Interviewer: What is the target?

Designer: A tail fiber assembly protein from Emdodecavirus.

Interviewer: And the site?

Designer: A mostly helical surface with adjoining loops, faced by a two-helix minibinder of 64 residues. All structures and outcomes here are computed predictions, not measurements.

Interviewer: The target sequence is: MIIYNYHPETKILIGADEADESPLEPGVYLIPAHATTIEPPEPLDGKYIVFLGNEWGYAEVPQTPPAPPVYVPPLPGEVTSVSARQFKLQLYYTGILEIVNGWAQTQPVPVQLAYEYSSTFVKNDPMMRQGFTDLGFTEEQMDDFFNAAALL

The starting binder, our first parent, is: GDDDENLSDAEYKKLANQYFKAMRRLRRRQKKERMSPEELEAWRRRNEKLIRRFRRALKRRLAQ

The predicted pose of the binder on its target:
């Protein structure tokens, strides 16, 4: 039985696989977490395929180049993530929460879900970095934001 | 008022730099001593003109 895996956080289609048949129940297949039997639509240039829960959809490919694939370990003592509370309080105290909320609603579904439902906001997450770039912020400004938010 | 003009990319970057400089000063103060919610609101009020100008510029930039 063909299954289609998607990323647990972004819901982006990863690829196809074969589900294992249950050794205890013939004809019953073992579906892993974050997989579906629903066939994805045809790929479109400039978009990637996202699982929306009961169906597939499309999301925009980021407009800026992705971060290099080479992992760069954080420096000792470096802020690497903050809680959703810290992130949104920082937006509030620095006066841009409403604008960023509105901006998030215009973003592709994976960004909307990450912004709305994540409990932890990770600085080096490619989606986070793309979000700051789209807001017109530099990497140094992103660091400043997270360093300040970590103190809330 | 001064809040209706579109900023060039260079002008936006200068304003963003001022906004984040204020944020770095806030962080330095928070590191020295924990700020209460009341103190954080006071900081926001003291920087209200800068925050308001940057918020408008950011809104216009995102609408493009």
């Amino acid at each position: 039985m063909i299954i289609y895996n998607y990323h647990p956080e972004t819901k982006i289609l990863i690829g196809a696989d074969e589900a294992d048949e249950s050794p205890l129940e013939p004809g019953v297949y073992l579906i892993p977490a974050h997989a579906t039997t629903i066939e994805p639509p045809e790929p479109l240039d400039g978009k990637y395929i996202v699982f929306l829960g009961n169906e597939w959809g499309y999301a925009e490919v980021p407009q800026t180049p992705p971060a290099p694939p080479v992992y760069v370990p954080p420096l000792p003592g470096e802020v690497t993530s903050v809680s959703a509370r810290q992130f949104k309080l920082q937006l509030y105290y620095t006066g841009i929460l409403e604008i960023v909320n509105g901006w998030a609603q215009t973003q592709p579904v994976p960004v909307q879900l990450a912004y709305e439902y994540s409990s932890t906001f990770v600085k080096n997450d490619p989606m986070m970095r793309q979000g700051f770039t789209d807001l017109g912020f530099t990497e140094e400004q992103m660091d400043d934001f997270f360093n300040a938010a970590a103190l809330l | 008022g001064d809040d209706d003009e579109n900023l060039s990319d260079a002008e936006y970057k200068k304003l963003a730099n001022q906004y984040f400089k204020a944020m770095r000063r806030l962080r330095r103060r928070q590191k020295k001593e924990r700020m209460s919610p009341e103190e954080l609101e006071a900081w926001r009020r003291r920087n209200e003109k800068l925050i308001r100008r940057f918020r408008r510029a950011l809104k216009r930039r995102l609408a493009q």

Take P37A with L40P, in the binder's second helix. Pro37 grazes the target's Tyr93, and Leu40 rests against its Tyr93 and Leu152. What happens?

Designer: Predicted binding is weaker, and no reliable pose emerges. A proline at 40 could disrupt the helix, though the two replacements can't be separated.

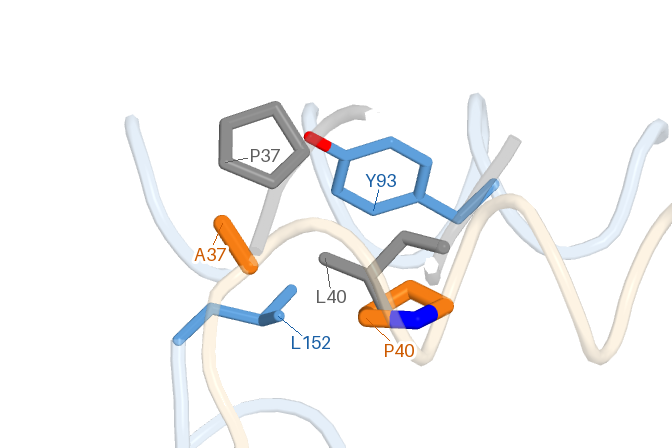
L40P and P37A near the target's Tyr93 and Leu152, with old side chains gray, new ones orange and target residues blue. The close-ups each come from a single predicted structure, whose polar contacts are dashed; only those that persist from model to model count as bonds in the text.

Interviewer: What about F54Y with L58I? Phe54 contacts the target's Ile96 and Phe137, and Leu58 its Ile96, Ile99 and Leu135.

Designer: That design comes out behind in the prediction, with its placement uncertain. This hydrophobic patch may object to an added hydroxyl, a differently branched side chain, or both.

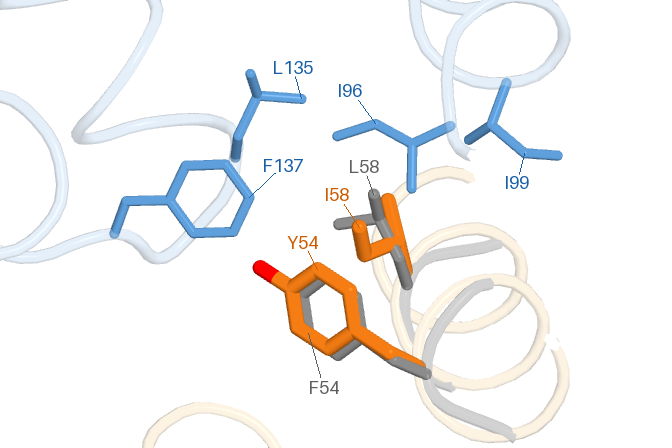
L58I and F54Y overlaid on the earlier pose, near the target's Ile96, Ile99, Leu135 and Phe137.

Interviewer: R24G comes with L58Q. Arg24, in the first helix, forms a salt bridge with the target's Asp144, and Leu58 sits in that hydrophobic patch.

Designer: Predicted binding is much weaker, and the pose is unresolved. Glycine cannot pair with a charge and glutamine brings an amide among hydrocarbons, so either could hurt.

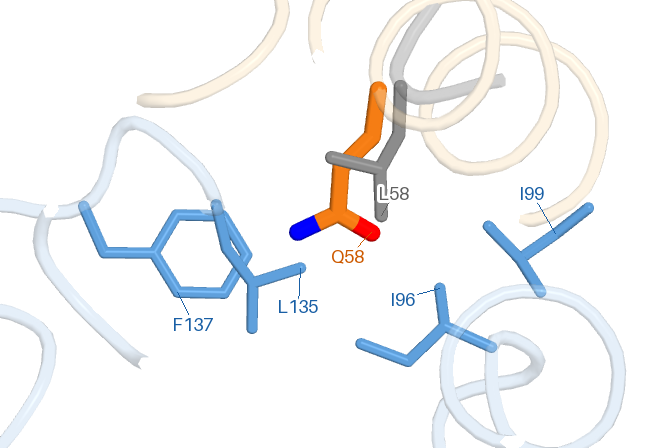
L58Q overlaid on the earlier pose, beside the target's Ile96, Ile99, Leu135 and Phe137.

Interviewer: And W43L with R55F? Trp43 leans on the target's Thr94. Arg55 hydrogen-bonds to the target's Gly95 backbone and lies along Ile99.

Designer: The pair falls far behind in the prediction, without a dependable pose. Leucine offers less surface than tryptophan, and a rigid ring may fit poorly where flexible arginine lies.

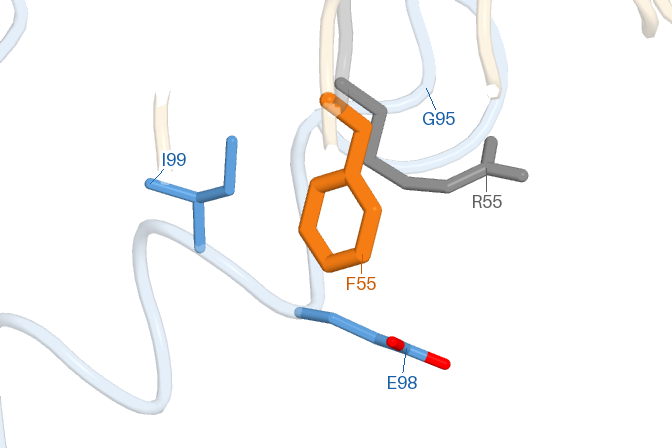
R55F near the target's Gly95, Glu98 and Ile99.

Interviewer: Take Y19E with R55E. Tyr19 touches the target's Thr94, hydrogen-bonding to its side chain and backbone, while Arg55 reaches its Gly95 and Ile99.

Designer: Binding is predicted to be weaker, and the arrangement is uncertain. Two negative charges may be unwelcome on an already acidic target, but their shares are unknown.

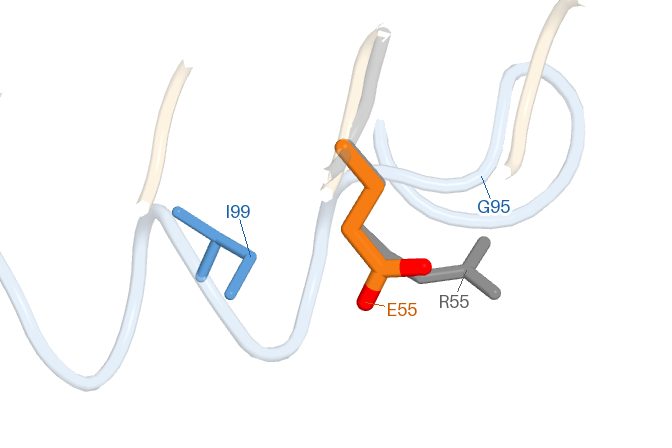
R55E overlaid on the earlier pose, by the target's Gly95 and Ile99.

Interviewer: What does F20M do alone? Phe20 sits against the target's Phe137 and Gln141.

Designer: It makes predicted binding much weaker and leaves no trustworthy pose. Methionine is hydrophobic too, so the ring's broad, flat shape probably matters.

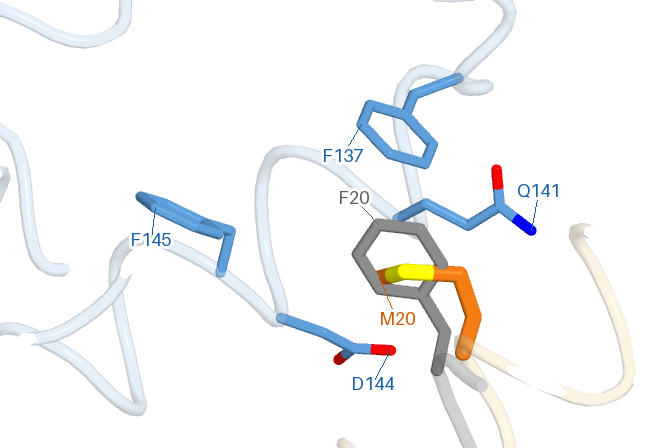
F20M among the target's Phe137, Gln141, Asp144 and Phe145.

Interviewer: And M23Y, one helical turn along? Met23 contacts the target's Thr94 and Phe145.

Designer: This one comes out far behind in the prediction, with no settled placement. Tyrosine is probably too bulky for the space between those target residues.

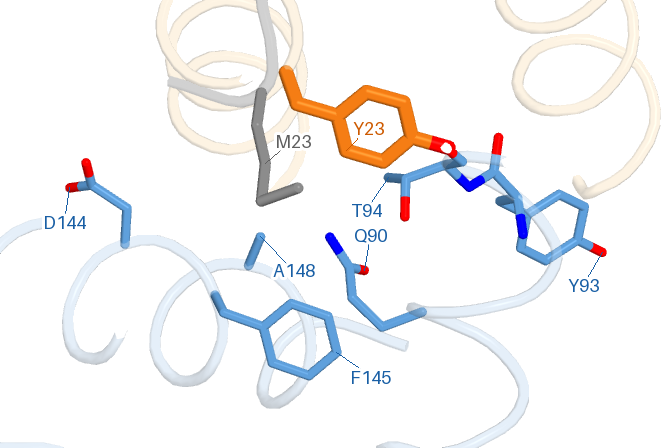
M23Y overlaid on the earlier pose, among the target's Gln90, Tyr93, Thr94, Asp144, Phe145 and Ala148.

Interviewer: Consider Q30V with R34H. Gln30 meets the target's Leu151, and Arg34, in the binder's loop, has no lasting partner.

Designer: Predicted binding is weaker. Val30 only brushes Leu151, and His34 stays free. The binder's Arg27 picks up Leu151, but its Leu40 loses Leu152. Valine may be too short here, though the histidine could contribute.

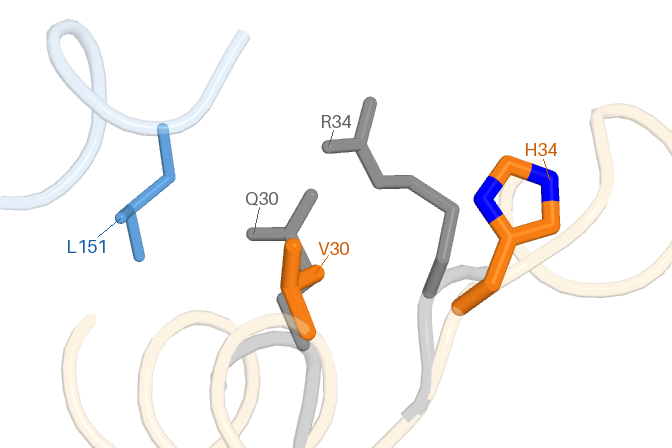
Q30V and R34H with the target's Leu151, the old binder overlaid on the new pose.

Interviewer: How about F54S with L62K? Phe54 covers the target's Ile96 and Phe137, and Leu62 its Trp103 and Leu135.

Designer: The prediction puts it far behind, with no reliable pose. Both replacements put polar groups against hydrophobic surface, a likely shared cost.

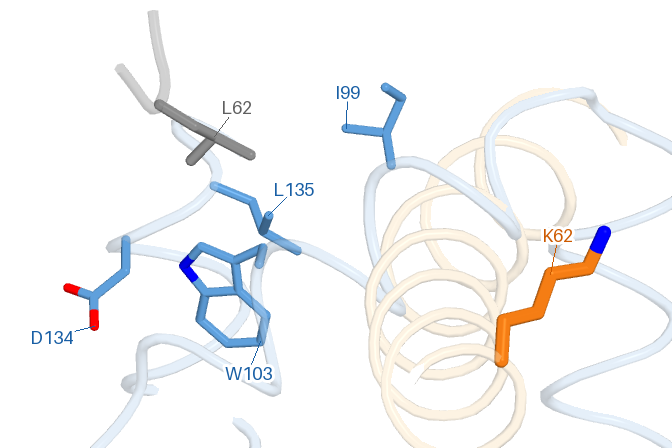
L62K overlaid on the earlier pose, near the target's Ile99, Trp103, Asp134 and Leu135.

Interviewer: What about R55F by itself, where Arg55 meets the target's Gly95 backbone and Ile99?

Designer: Predicted binding is much weaker, and the pose is again uncertain. So this replacement is damaging even without W43L. Phenylalanine cannot make the hydrogen bond, and its ring may crowd the spot.

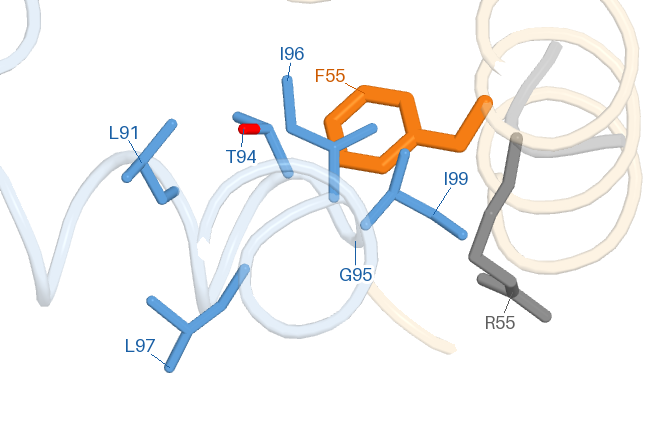
R55F overlaid on the earlier pose, near the target's Leu91, Thr94, Gly95, Ile96 and Ile99.

Interviewer: Take K13Q with L62I. Lys13 has no persistent partner, and Leu62 contacts the target's Trp103 and Leu135.

Designer: Predicted binding is much stronger, and this becomes the parent. Gln13 hydrogen-bonds to the target's Gly136 backbone and Gln141, while Ile62 keeps leucine's partners. The binder's Tyr12, Met23 and Arg27 gain contact with Gly136, Ala148 and Leu151 respectively, though its Arg44 loses a bond to Tyr92's backbone. Glutamine's amide, both donor and acceptor, is a plausible cause, but neither replacement appears alone.

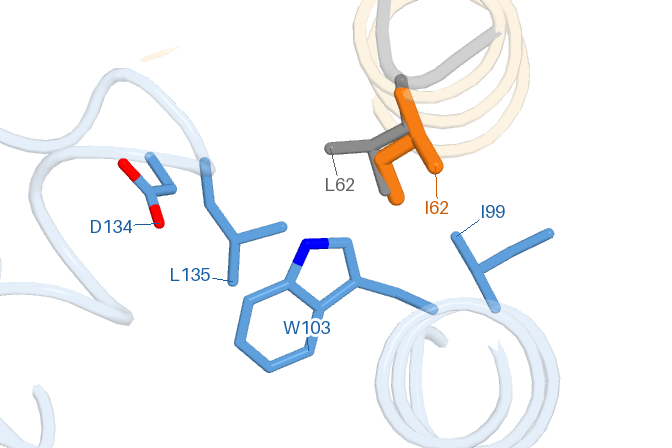
L62I near the target's Ile99, Trp103, Asp134 and Leu135.

Interviewer: And R27L with R61N? Arg27 lies across the target's Asn147, Ala148 and Leu151, and Arg61 touches its Gly136.

Designer: That lands far behind the parent in the prediction. Yet Leu27 keeps the same partners, Asn61 hydrogen-bonds to the target's Leu135 backbone, and the binder's Arg44 regains its backbone bond. The contacts don't explain the drop.

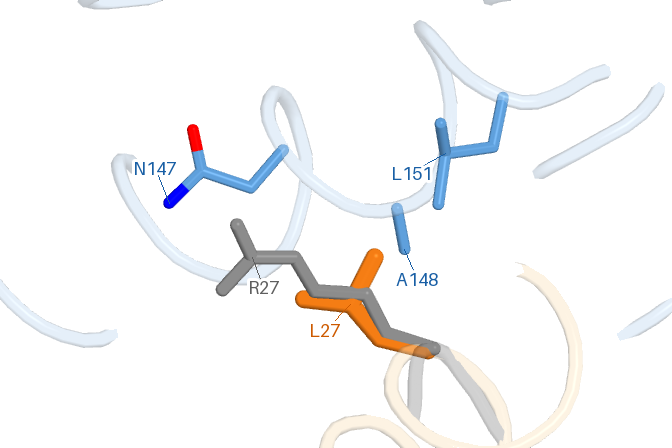
R27L by the target's Asn147, Ala148 and Leu151, the old binder overlaid on the new pose.

Interviewer: What of F20R with L58F? Phe20 meets the target's Phe137 and Gln141, and Leu58 now touches its Ile96, Ile99, Leu135 and Phe137.

Designer: Predicted binding is much weaker, with no dependable placement. Arginine removes the ring that position 20 seems to need, and phenylalanine may overfill the space at 58.

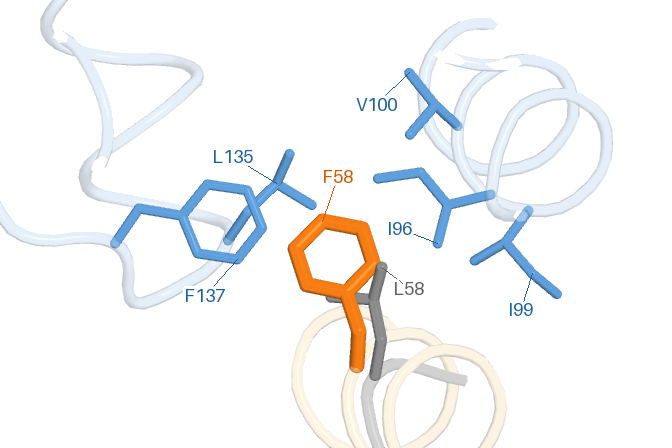
L58F overlaid on the earlier pose, among the target's Ile96, Ile99, Val100, Leu135 and Phe137.

Interviewer: Consider Q30L alone, where Gln30 contacts the target's Leu151.

Designer: It comes out ahead in the prediction and becomes the parent. Leu30 reaches both Leu151 and Leu152 of the target, while the binder's Arg27 releases Leu151. A hydrophobic side chain longer than valine seems to suit these two leucines.

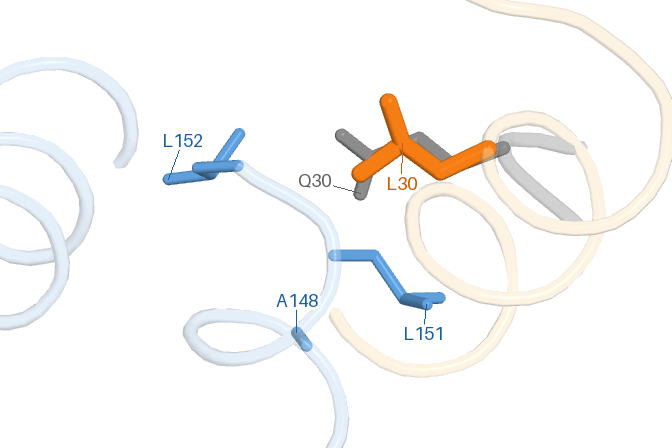
Q30L near the target's Ala148, Leu151 and Leu152.

Interviewer: What about M23I with R61K? Met23 touches the target's Thr94 and Phe145, and Arg61 its Gly136.

Designer: Predicted binding is stronger, so both carry forward. Ile23 keeps only Thr94, and the binder's Phe20 now reaches Phe145. Lys61 just skims the target's Leu135 and Gly136. Compact isoleucine may let the neighboring ring settle in, though the credit can't be divided.

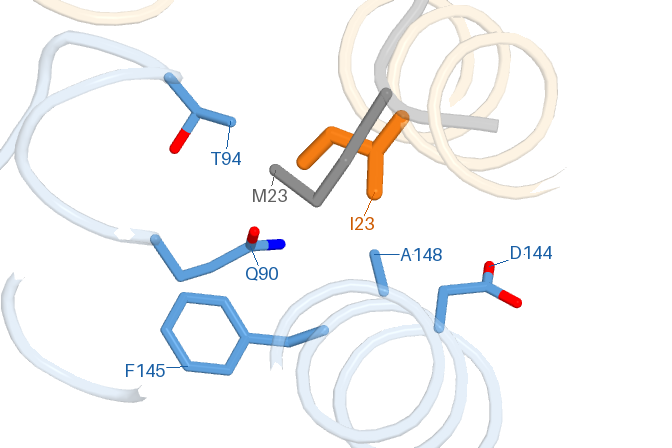
M23I among the target's Gln90, Thr94, Asp144, Phe145 and Ala148.

Interviewer: And N17D with R34P? Asn17 hydrogen-bonds to the target's Gln141, and Arg34 has no regular contact.

Designer: Predicted binding is about the same, so the parent stays. Asp17 keeps the bond and Pro34 stays clear of the target, which probably explains the tolerance.

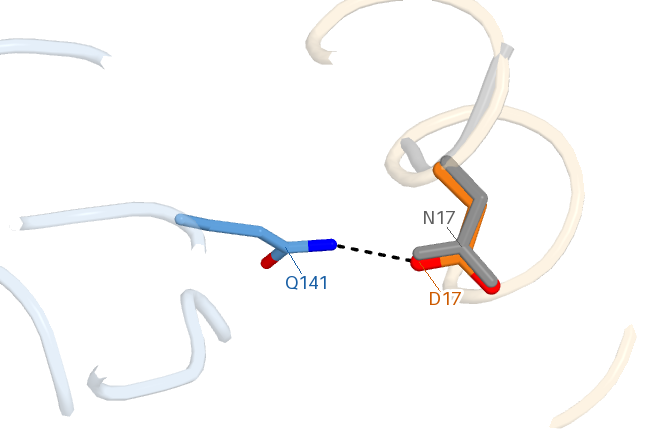
N17D beside the target's Gln141.

Interviewer: Take R55V with K61H. Arg55 engages the target's Gly95 backbone and Ile99, and Lys61 grazes its Leu135 and Gly136.

Designer: The design is roughly level in the prediction and isn't kept. Val55 only brushes the target's Gly95, Ile96 and Ile99. His61 rests against its Leu135 and Gly136, hydrogen-bonding to the Asp134 and Gly136 backbones. The binder's Arg44 regains its backbone bond, while Ile51 loses Thr94 and Leu58 loses Phe137. Gains may offset losses, and Arg55 appears dispensable in this setting.

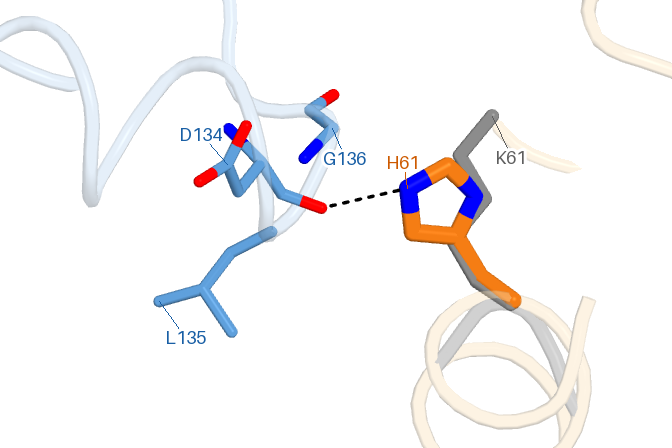
K61H by the target's Asp134, Leu135 and Gly136, the old binder overlaid on the new pose.

Interviewer: How about Y12I with L58G? Tyr12 hydrogen-bonds to the target's Leu135 backbone and touches Gly136, and Leu58 fills the hydrophobic patch.

Designer: It trails far behind in the prediction, with its pose unresolved. Isoleucine lacks the hydroxyl, and glycine likely leaves a cavity and loosens the helix.

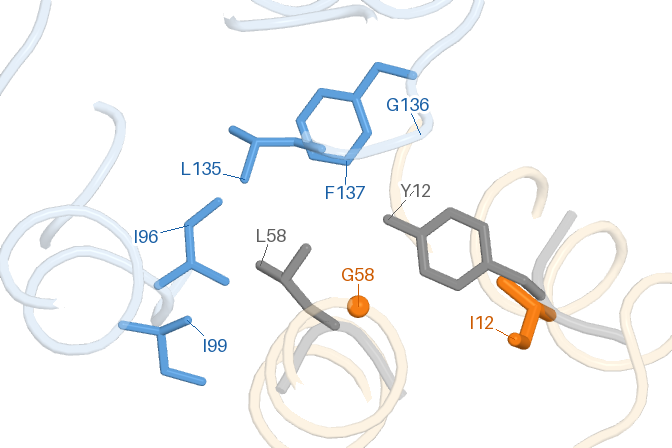
L58G and Y12I overlaid on the earlier pose, near the target's Ile96, Ile99, Leu135, Gly136 and Phe137.

Interviewer: And Y12L alone, at that same contact with the target's Leu135 and Gly136?

Designer: Predicted binding is weaker. Leu12 finds no stable partner, and the binder's Gln13 and Asn17 lose their hydrogen bonds too. Its Arg44 regains the backbone bond and Lys61 settles against Leu135, apparently without compensating. Tyrosine probably anchors this end of the first helix.

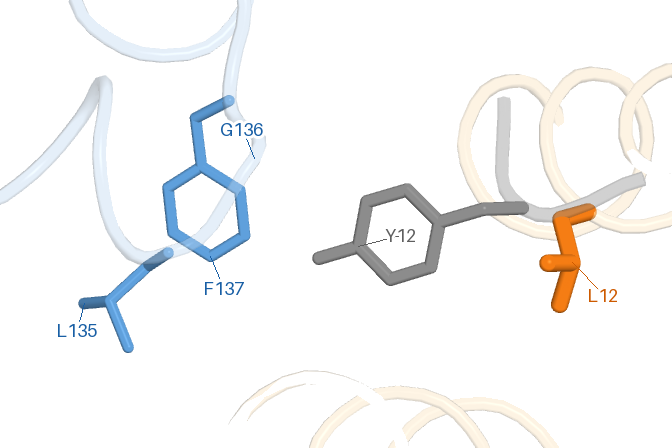
Y12L near the target's Leu135, Gly136 and Phe137.

Interviewer: Which design is best overall?

Designer: The one carrying K13Q, M23I, Q30L, R61K and L62I. Its predicted binding is much stronger than the starting binder's, and its modelled interface is confident.

Its sequence is: GDDDENLSDAEYQKLANQYFKAIRRLRRRLKKERMSPEELEAWRRRNEKLIRRFRRALKRKIAQ

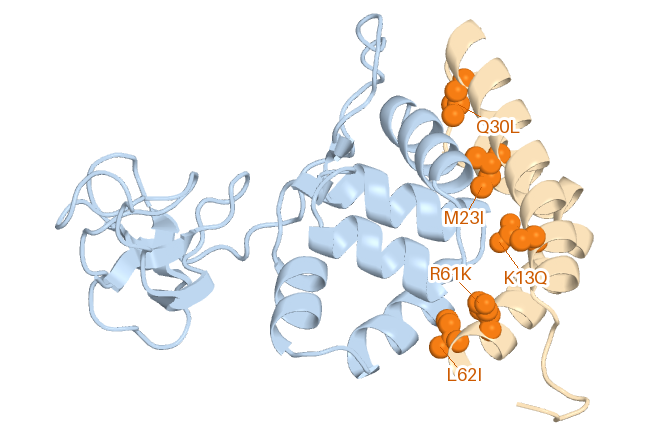
The final complex, with the target pale blue, the binder pale orange and side chains that differ from the start as orange spheres.

Interviewer: So what does this target want from a binder?

Designer: The predictions favor well-fitted hydrophobic side chains. On the binder's first helix, that means Phe20 against the target's Phe137 and Phe145, a modestly sized residue at 23 by Thr94, and Leu30 against Leu151 and Leu152. On the second, Phe54, Leu58 and Ile62 cover the target's patch of Ile96, Ile99, Trp103, Leu135 and Phe137, though the evidence there comes from paired replacements.

Around these, the favored design places polar partners. The binder's Tyr12, Gln13 and Asn17 bond to the target's Leu135 and Gly136 backbones and Gln141. Its Tyr19 bonds to Thr94, Arg24 pairs with Asp144, and Glu41 and Arg44 bond to Tyr92.

The predictions argue against losing Tyr12 or Phe20, or adding bulky rings at 23 or 55. Less directly, they discourage polar residues in the hydrophobic patch, reshaping Leu58, and proline at 40.